Side-chain replacements in a nanobody against a RelE/ParE family toxin

The surface this nanobody covers lies on a type II toxin-antitoxin system RelE/ParE family toxin from Bacteroidota. It combines a strand near the toxin's N terminus with a neighboring helical face, where leucines sit among lysines.

The target sequence is: MEIIYKKRFLKDLKSIPAKAQLAIKSVLDSLRNSDSLETANVDYLKMEGQRPGGNYYRIRIGQYRMGIEYVHPDLVVIMVAVRGGFYNAFPPK

The starting nanobody sequence is: EVQLVESGGGLVQPGGSLTLSCAASGFTFSDQYMAWYRQAPGKKRELVAGIFPVGWTFYMDSVKGRFTISRDNAKNSVYLQMNSLRAEDTAVYYCATGDDYSSSRNPDDYDLWGQGTLVTVSS

All structures here are computed, and each effect comes from a model's assessment of the interface, not from a measurement. Residues are numbered sequentially along each chain, without an antibody numbering scheme.

At the start, the binder's CDR1 loop meets target Lys11 and Lys14, CDR2 lies over the leucines, and CDR3 follows the strand. Each candidate is made from, and compared with, the best design so far, called the reference. Replacements are always in the binder.

The first candidate is V54N, in CDR2, where valine rests against target Leu13 and Lys14. Relative to the reference, it weakens the predicted association. The model cannot place this binder reliably, so its contacts are unknown, but a polar amide is probably a poor partner for leucine and the hydrocarbon stem of lysine.

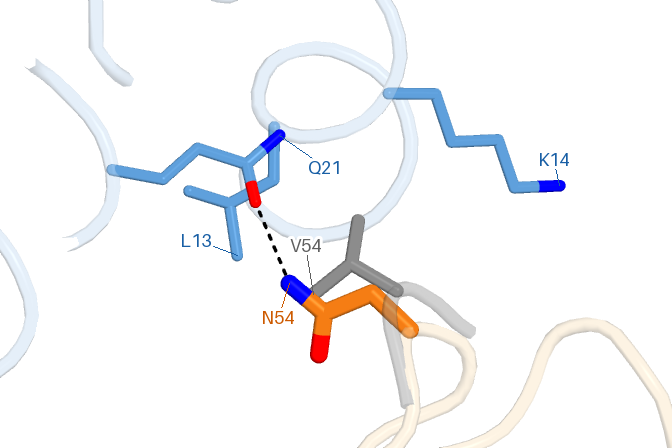
V54N is shown near target Leu13, Lys14 and Gln21, with the old side chain gray, the new one orange and target residues blue. Only one of the repeated predictions is pictured each time, with dashes for its possible hydrogen bonds; the text follows the consensus of the predictions, so the two can differ.

S30W changes a CDR1 serine that has a backbone hydrogen bond to target Lys14. As modeled, it appears to impair binding. Tryptophan now leans on Lys14, and binder Phe58 reaches target Arg32, but binder Asp31 loses its salt bridge to Lys14 and its contact with Lys11. The added packing seems not to repay the polar interactions it disrupts.

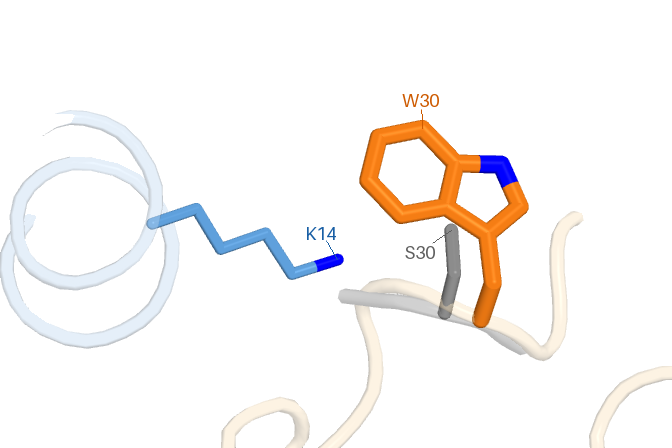
S30W is shown beside target Lys14.

V54H returns to the valine lying against target Leu13 and Lys14. This variant is expected to bind much less tightly than the reference. No dependable pose emerges. Histidine and asparagine are both larger and more polar than valine, which suggests that this spot suits a compact, nonpolar side chain.

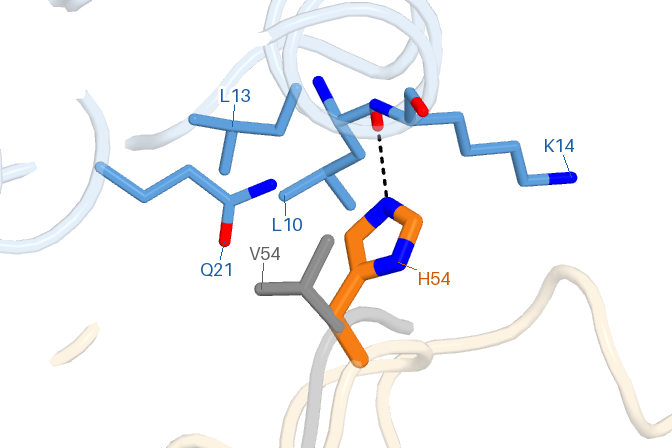
V54H is shown with target Leu10, Leu13, Lys14 and Gln21.

Y33M replaces a CDR1 tyrosine that only grazes target Leu10. Compared with the reference, it strengthens the predicted association and is carried forward. Methionine packs against both Tyr5 and Leu10 of the target, probably because a flexible chain fits where a rigid ring cannot. CDR3 adjusts too: the backbone hydrogen bond with target Tyr5 passes from binder Tyr101 to Ser102, Tyr101 moves from target Leu10 to Ile4, and binder Asp100 eases away from target Lys6.

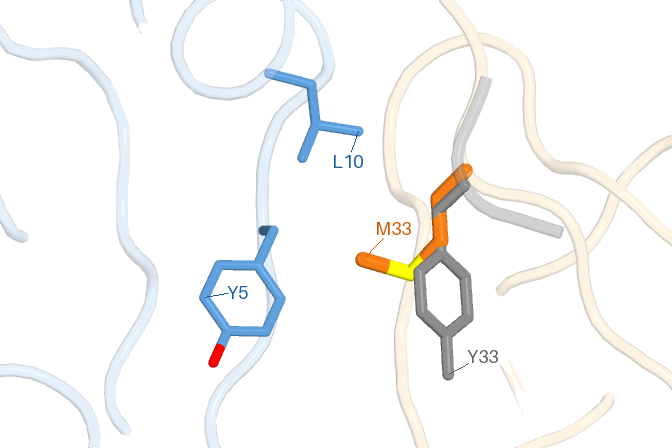
Y33M is shown with target Tyr5 and Leu10.

P53A alters the CDR2 proline that contacts target Leu10 and Lys14 in the new reference. In the model, it appears to impair binding severely. The binder's placement becomes uncertain. Proline supplies nonpolar surface and restricts the backbone, so alanine may cost both packing and the loop shape that positions its neighbors.

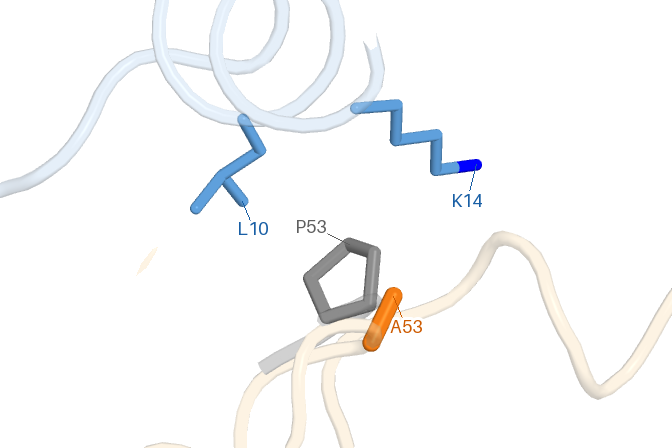
P53A is shown with target Leu10 and Lys14.

Q32E puts an acid in place of a CDR1 glutamine that lightly brushes target Lys7. By prediction, the variant should bind about as well as the reference, which stays unchanged. Glutamate does form a salt bridge with Lys7. Such pairs often yield little at a protein surface, where water already solvates both charges, and that may be the case here.

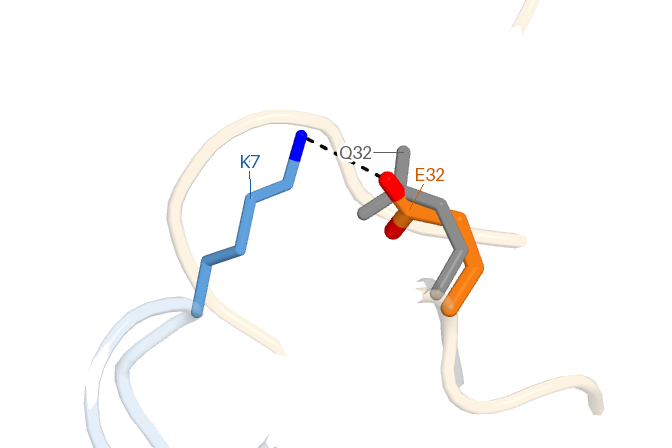
Q32E is shown beside target Lys7.

W56E replaces the CDR2 tryptophan spread across target Leu13, Gln21 and Lys25. Against the reference, it greatly weakens the computed association. The model settles on no trustworthy arrangement. Although the nearby lysine offers an opposite charge, glutamate presumably cannot stand in for the broad nonpolar face of an indole ring.

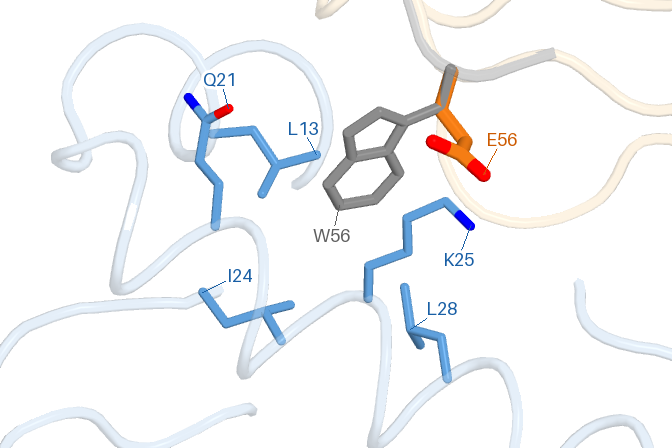
W56E is laid onto the earlier design's pose, with target Leu13, Gln21, Ile24, Lys25 and Leu28.

R105K exchanges one basic residue for another in CDR3, where arginine lies against target Glu2. Modeled binding appears unaffected, and arginine stays. Lysine makes only marginal contact with Glu2. Binder Pro53 also loses its packing on target Lys14, Asp99 its salt bridge to target Lys7, and Ser102 its backbone bond to target Tyr5. These losses do not explain an even result, though the retained positive charge may matter.

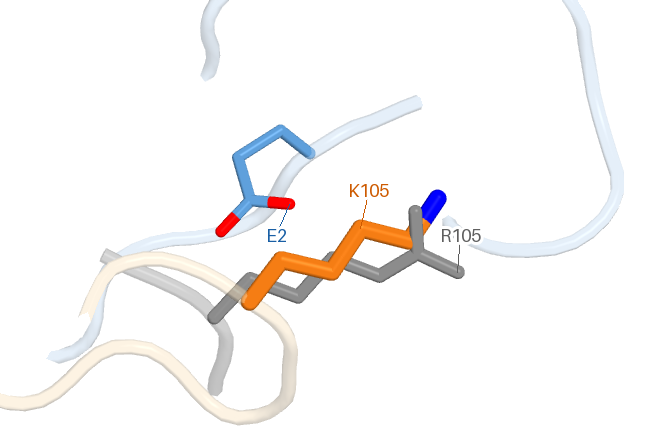
R105K is shown beside target Glu2.

D100E/S104T changes two CDR3 residues. Asp100 only skims target Tyr5, Lys6 and Lys7, while Ser104 hydrogen-bonds to target Glu2. The variant is expected to bind far more tightly, and it becomes the reference, with Met33 retained. Glu100 forms a salt bridge with Lys6 and a backbone-to-backbone hydrogen bond with Lys7. Thr104 lightly touches target Ile3, Tyr5 and Arg32, and binder Asp109 gains contact with target Ile4. Glutamate's extra methylene may let its charge and its backbone engage at once, but neither replacement is tested alone, so the gain belongs to the pair.

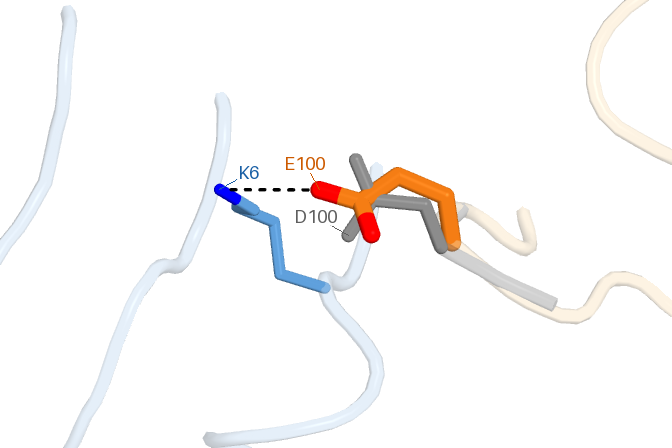
D100E is shown beside target Lys6.

F52I replaces the CDR2 phenylalanine seated on target Tyr5 and Leu10. Relative to the reference, it sharply weakens the predicted association. Isoleucine keeps only Leu10, binder Met33 loses both Tyr5 and Leu10, and binder Ser103 leaves target Ile4. New contacts from binder Trp56 and Phe58 do not compensate. The ring likely organizes a nonpolar cluster that a shorter, branched chain cannot maintain.

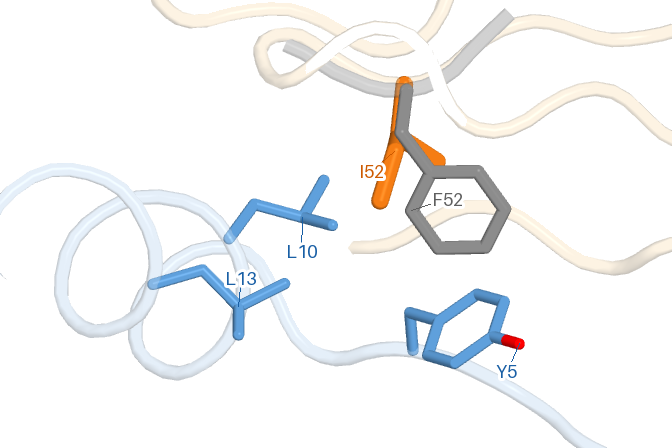
F52I is shown with target Tyr5, Leu10 and Leu13.

R105M removes the charge of the CDR3 arginine, now only just in contact with target Glu2. As modeled, it appears to impair binding greatly. Methionine finds no lasting partner, binder Glu100 loses its backbone bond to target Lys7, and binder Ser103 and Asp109 both leave target Ile4. Since lysine is tolerated in an earlier reference, a positive charge here may help hold the loop along the strand.

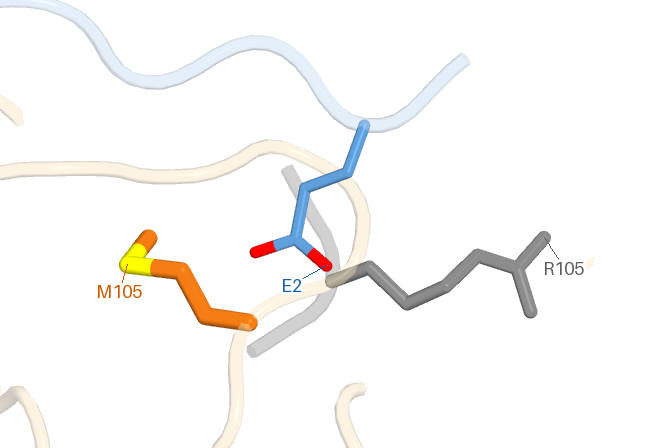
R105M is shown with target Glu2.

W56Y/T104F changes the tryptophan covering target Leu13, Gln21, Lys25 and Leu28, together with the threonine that grazes target Ile3, Tyr5 and Arg32. By prediction, this variant should bind much less tightly than the reference. Its pose is too uncertain to read. Tyrosine may cover too little of the helical face, or phenylalanine may crowd the strand, and the two effects cannot be separated.

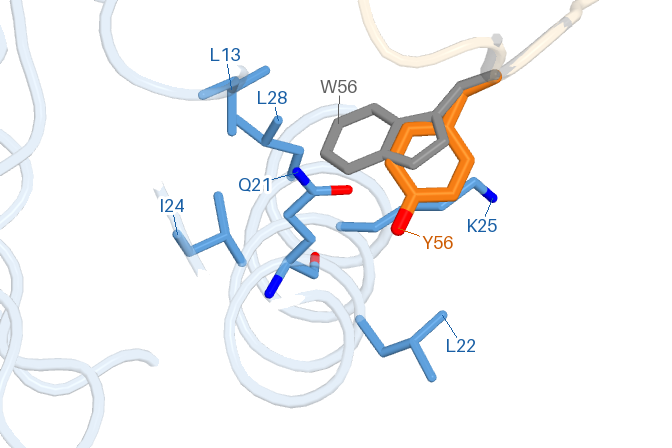
W56Y is laid onto the earlier design's pose, among target residues including Leu13, Gln21, Lys25 and Leu28.

W56L puts an aliphatic side chain on that same patch of target Leu13, Gln21, Lys25 and Leu28. Compared with the reference, it greatly weakens the computed association. Leucine retains only Gln21 and Lys25, and the binder shifts. Its Ser30 and Glu100 lose their backbone bonds, and its Lys64 comes near the like charge of target Arg32. Nonpolar character alone seems insufficient here, and all the replacements tried at this position are consistent with a need for tryptophan's breadth.

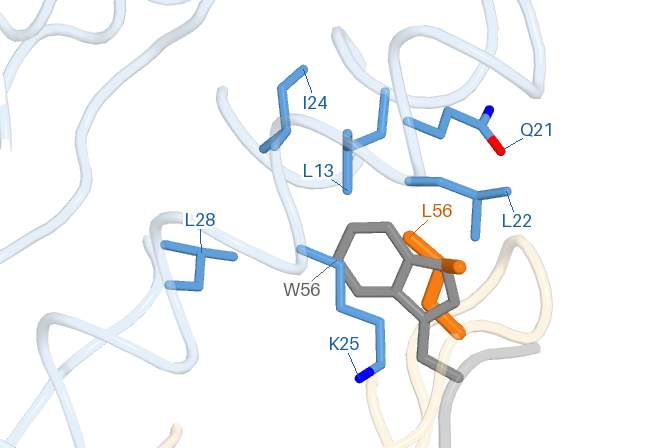
W56L is shown among target residues including Leu13, Gln21, Lys25 and Leu28.

F52S/S102Y alters the phenylalanine on target Tyr5 and Leu10 and the CDR3 serine whose backbone pairs with Tyr5. In the model, the combination appears to impair binding severely. Ser52 scarcely reaches Leu10, while Tyr102 keeps the backbone bond and packs against target Tyr5, Lys7 and Leu10. Binder Asp99 loses its salt bridge to Lys7, and Ser103 and Asp109 lose target Ile4. A ring supplied from CDR3 apparently cannot substitute for the one in CDR2, though either replacement could contribute to the loss.

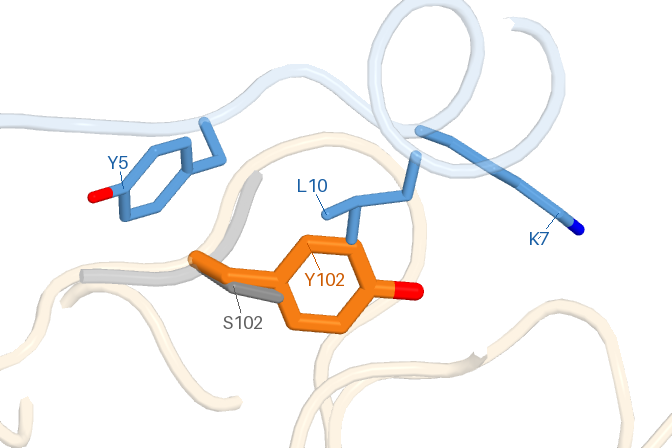
S102Y is shown with target Tyr5, Lys7 and Leu10.

Y101F removes the hydroxyl from a CDR3 tyrosine lying against target Ile4, Lys6 and Val76. The variant is expected to bind less tightly than the reference. Phenylalanine only brushes target Ile3, Ile4 and Tyr5, and binder Asp99, Ser103 and Asp109 lose the same contacts as in the previous candidate. The hydroxyl may help orient the ring and its loop, although no hydrogen bond from it to the target is evident.

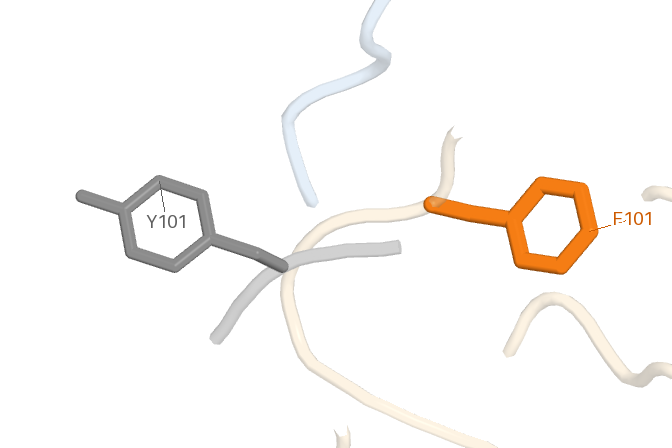
Y101F is shown with the old binder laid onto the new pose and no target residue near enough to draw.

F52M/S103G replaces the phenylalanine on target Tyr5 and Leu10, plus a CDR3 serine that hydrogen-bonds to target Glu2 and touches Ile4. Relative to the reference, the pair weakens the predicted association. Methionine keeps both of the ring's partners, but binder Met33 loses Leu10. Gly103 makes only faint contact with the strand, while binder Arg105 gains a backbone hydrogen bond to Glu2 and Trp56 reaches target Ile24. Looser packing at either replaced site could be responsible.

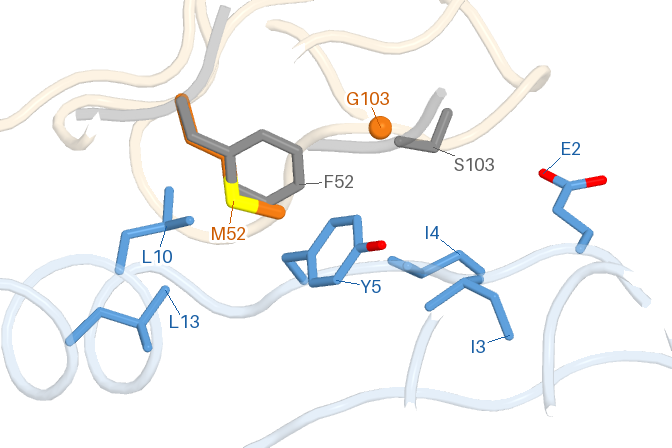
F52M/S103G is shown with target Glu2, Ile3, Ile4, Tyr5, Leu10 and Leu13.

F52M alone isolates the change at the ring contacting target Tyr5 and Leu10. As modeled, it appears to impair binding greatly. Methionine again touches both, yet binder Trp56 loses target Leu28, and Ser103 and Asp109 lose target Ile4. Reaching the same partners is probably no substitute for a flat, rigid ring. The milder loss with F52M/S103G suggests that glycine partly offsets Met52, which says little about its effect alongside Phe52.

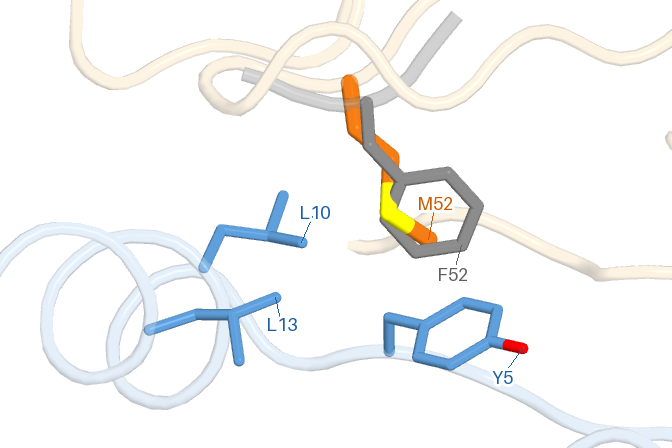
F52M is shown with target Tyr5, Leu10 and Leu13.

D109Y replaces a CDR3 aspartate that touches target Ile4 and sits near the like charge of target Glu2. The variant is expected to bind more tightly than the reference and is carried forward. Tyrosine keeps the contact with Ile4, although binder Ser103 gives up its own. The likely benefit is relief of charge repulsion, together with a more suitable neighbor for a nonpolar isoleucine.

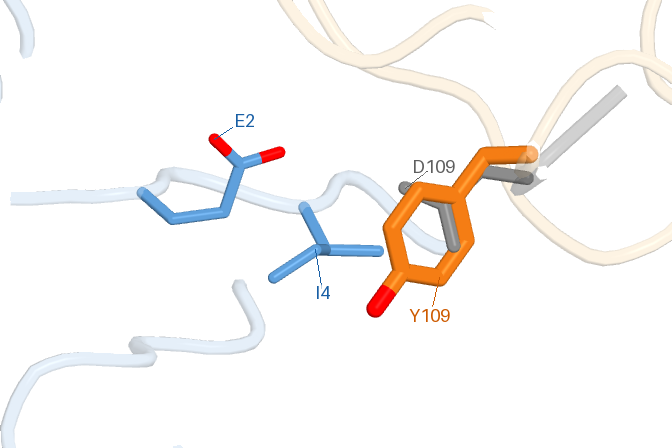
D109Y is shown with target Glu2 and Ile4.

The best design overall carries Y33M/D100E/S104T/D109Y. It is predicted to bind far better than the start, and its interface is modeled with confidence.

Its sequence is: EVQLVESGGGLVQPGGSLTLSCAASGFTFSDQMMAWYRQAPGKKRELVAGIFPVGWTFYMDSVKGRFTISRDNAKNSVYLQMNSLRAEDTAVYYCATGDEYSSTRNPDYYDLWGQGTLVTVSS

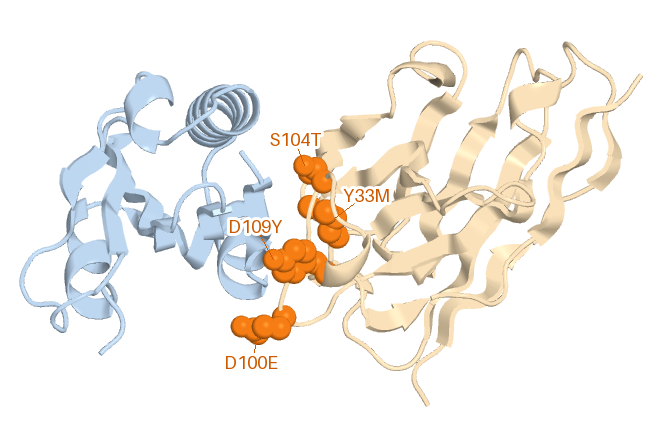
The whole final complex is shown with the target pale blue, the binder pale orange and the side chains that differ from the start as orange spheres.

On and beside this target's helical face, the predictions favor closely fitted nonpolar side chains. Binder Phe52 and a flexible Met33 share target Tyr5 and Leu10, compact Pro53 and Val54 cover Leu10, Leu13 and Lys14, and a broad Trp56 spans Leu13, Gln21, Lys25 and Leu28. At the edge, a small Ser30 and an acidic Asp31 engage target Lys14.

Along the strand, they favor backbone pairing through binder positions 100 and 102, supported by complementary charges. Binder Asp99 and Glu100, the latter assessed only with Thr104, face target Lys7 and Lys6. Tyrosines at 101 and 109 cover target Ile4, and a basic residue suits position 105, near target Glu2. The predictions disfavor polar residues at 54, smaller ones at 52, 53 or 56, bulk at 30, loss of the hydroxyl at 101 or the charge at 105, and an acid at 109.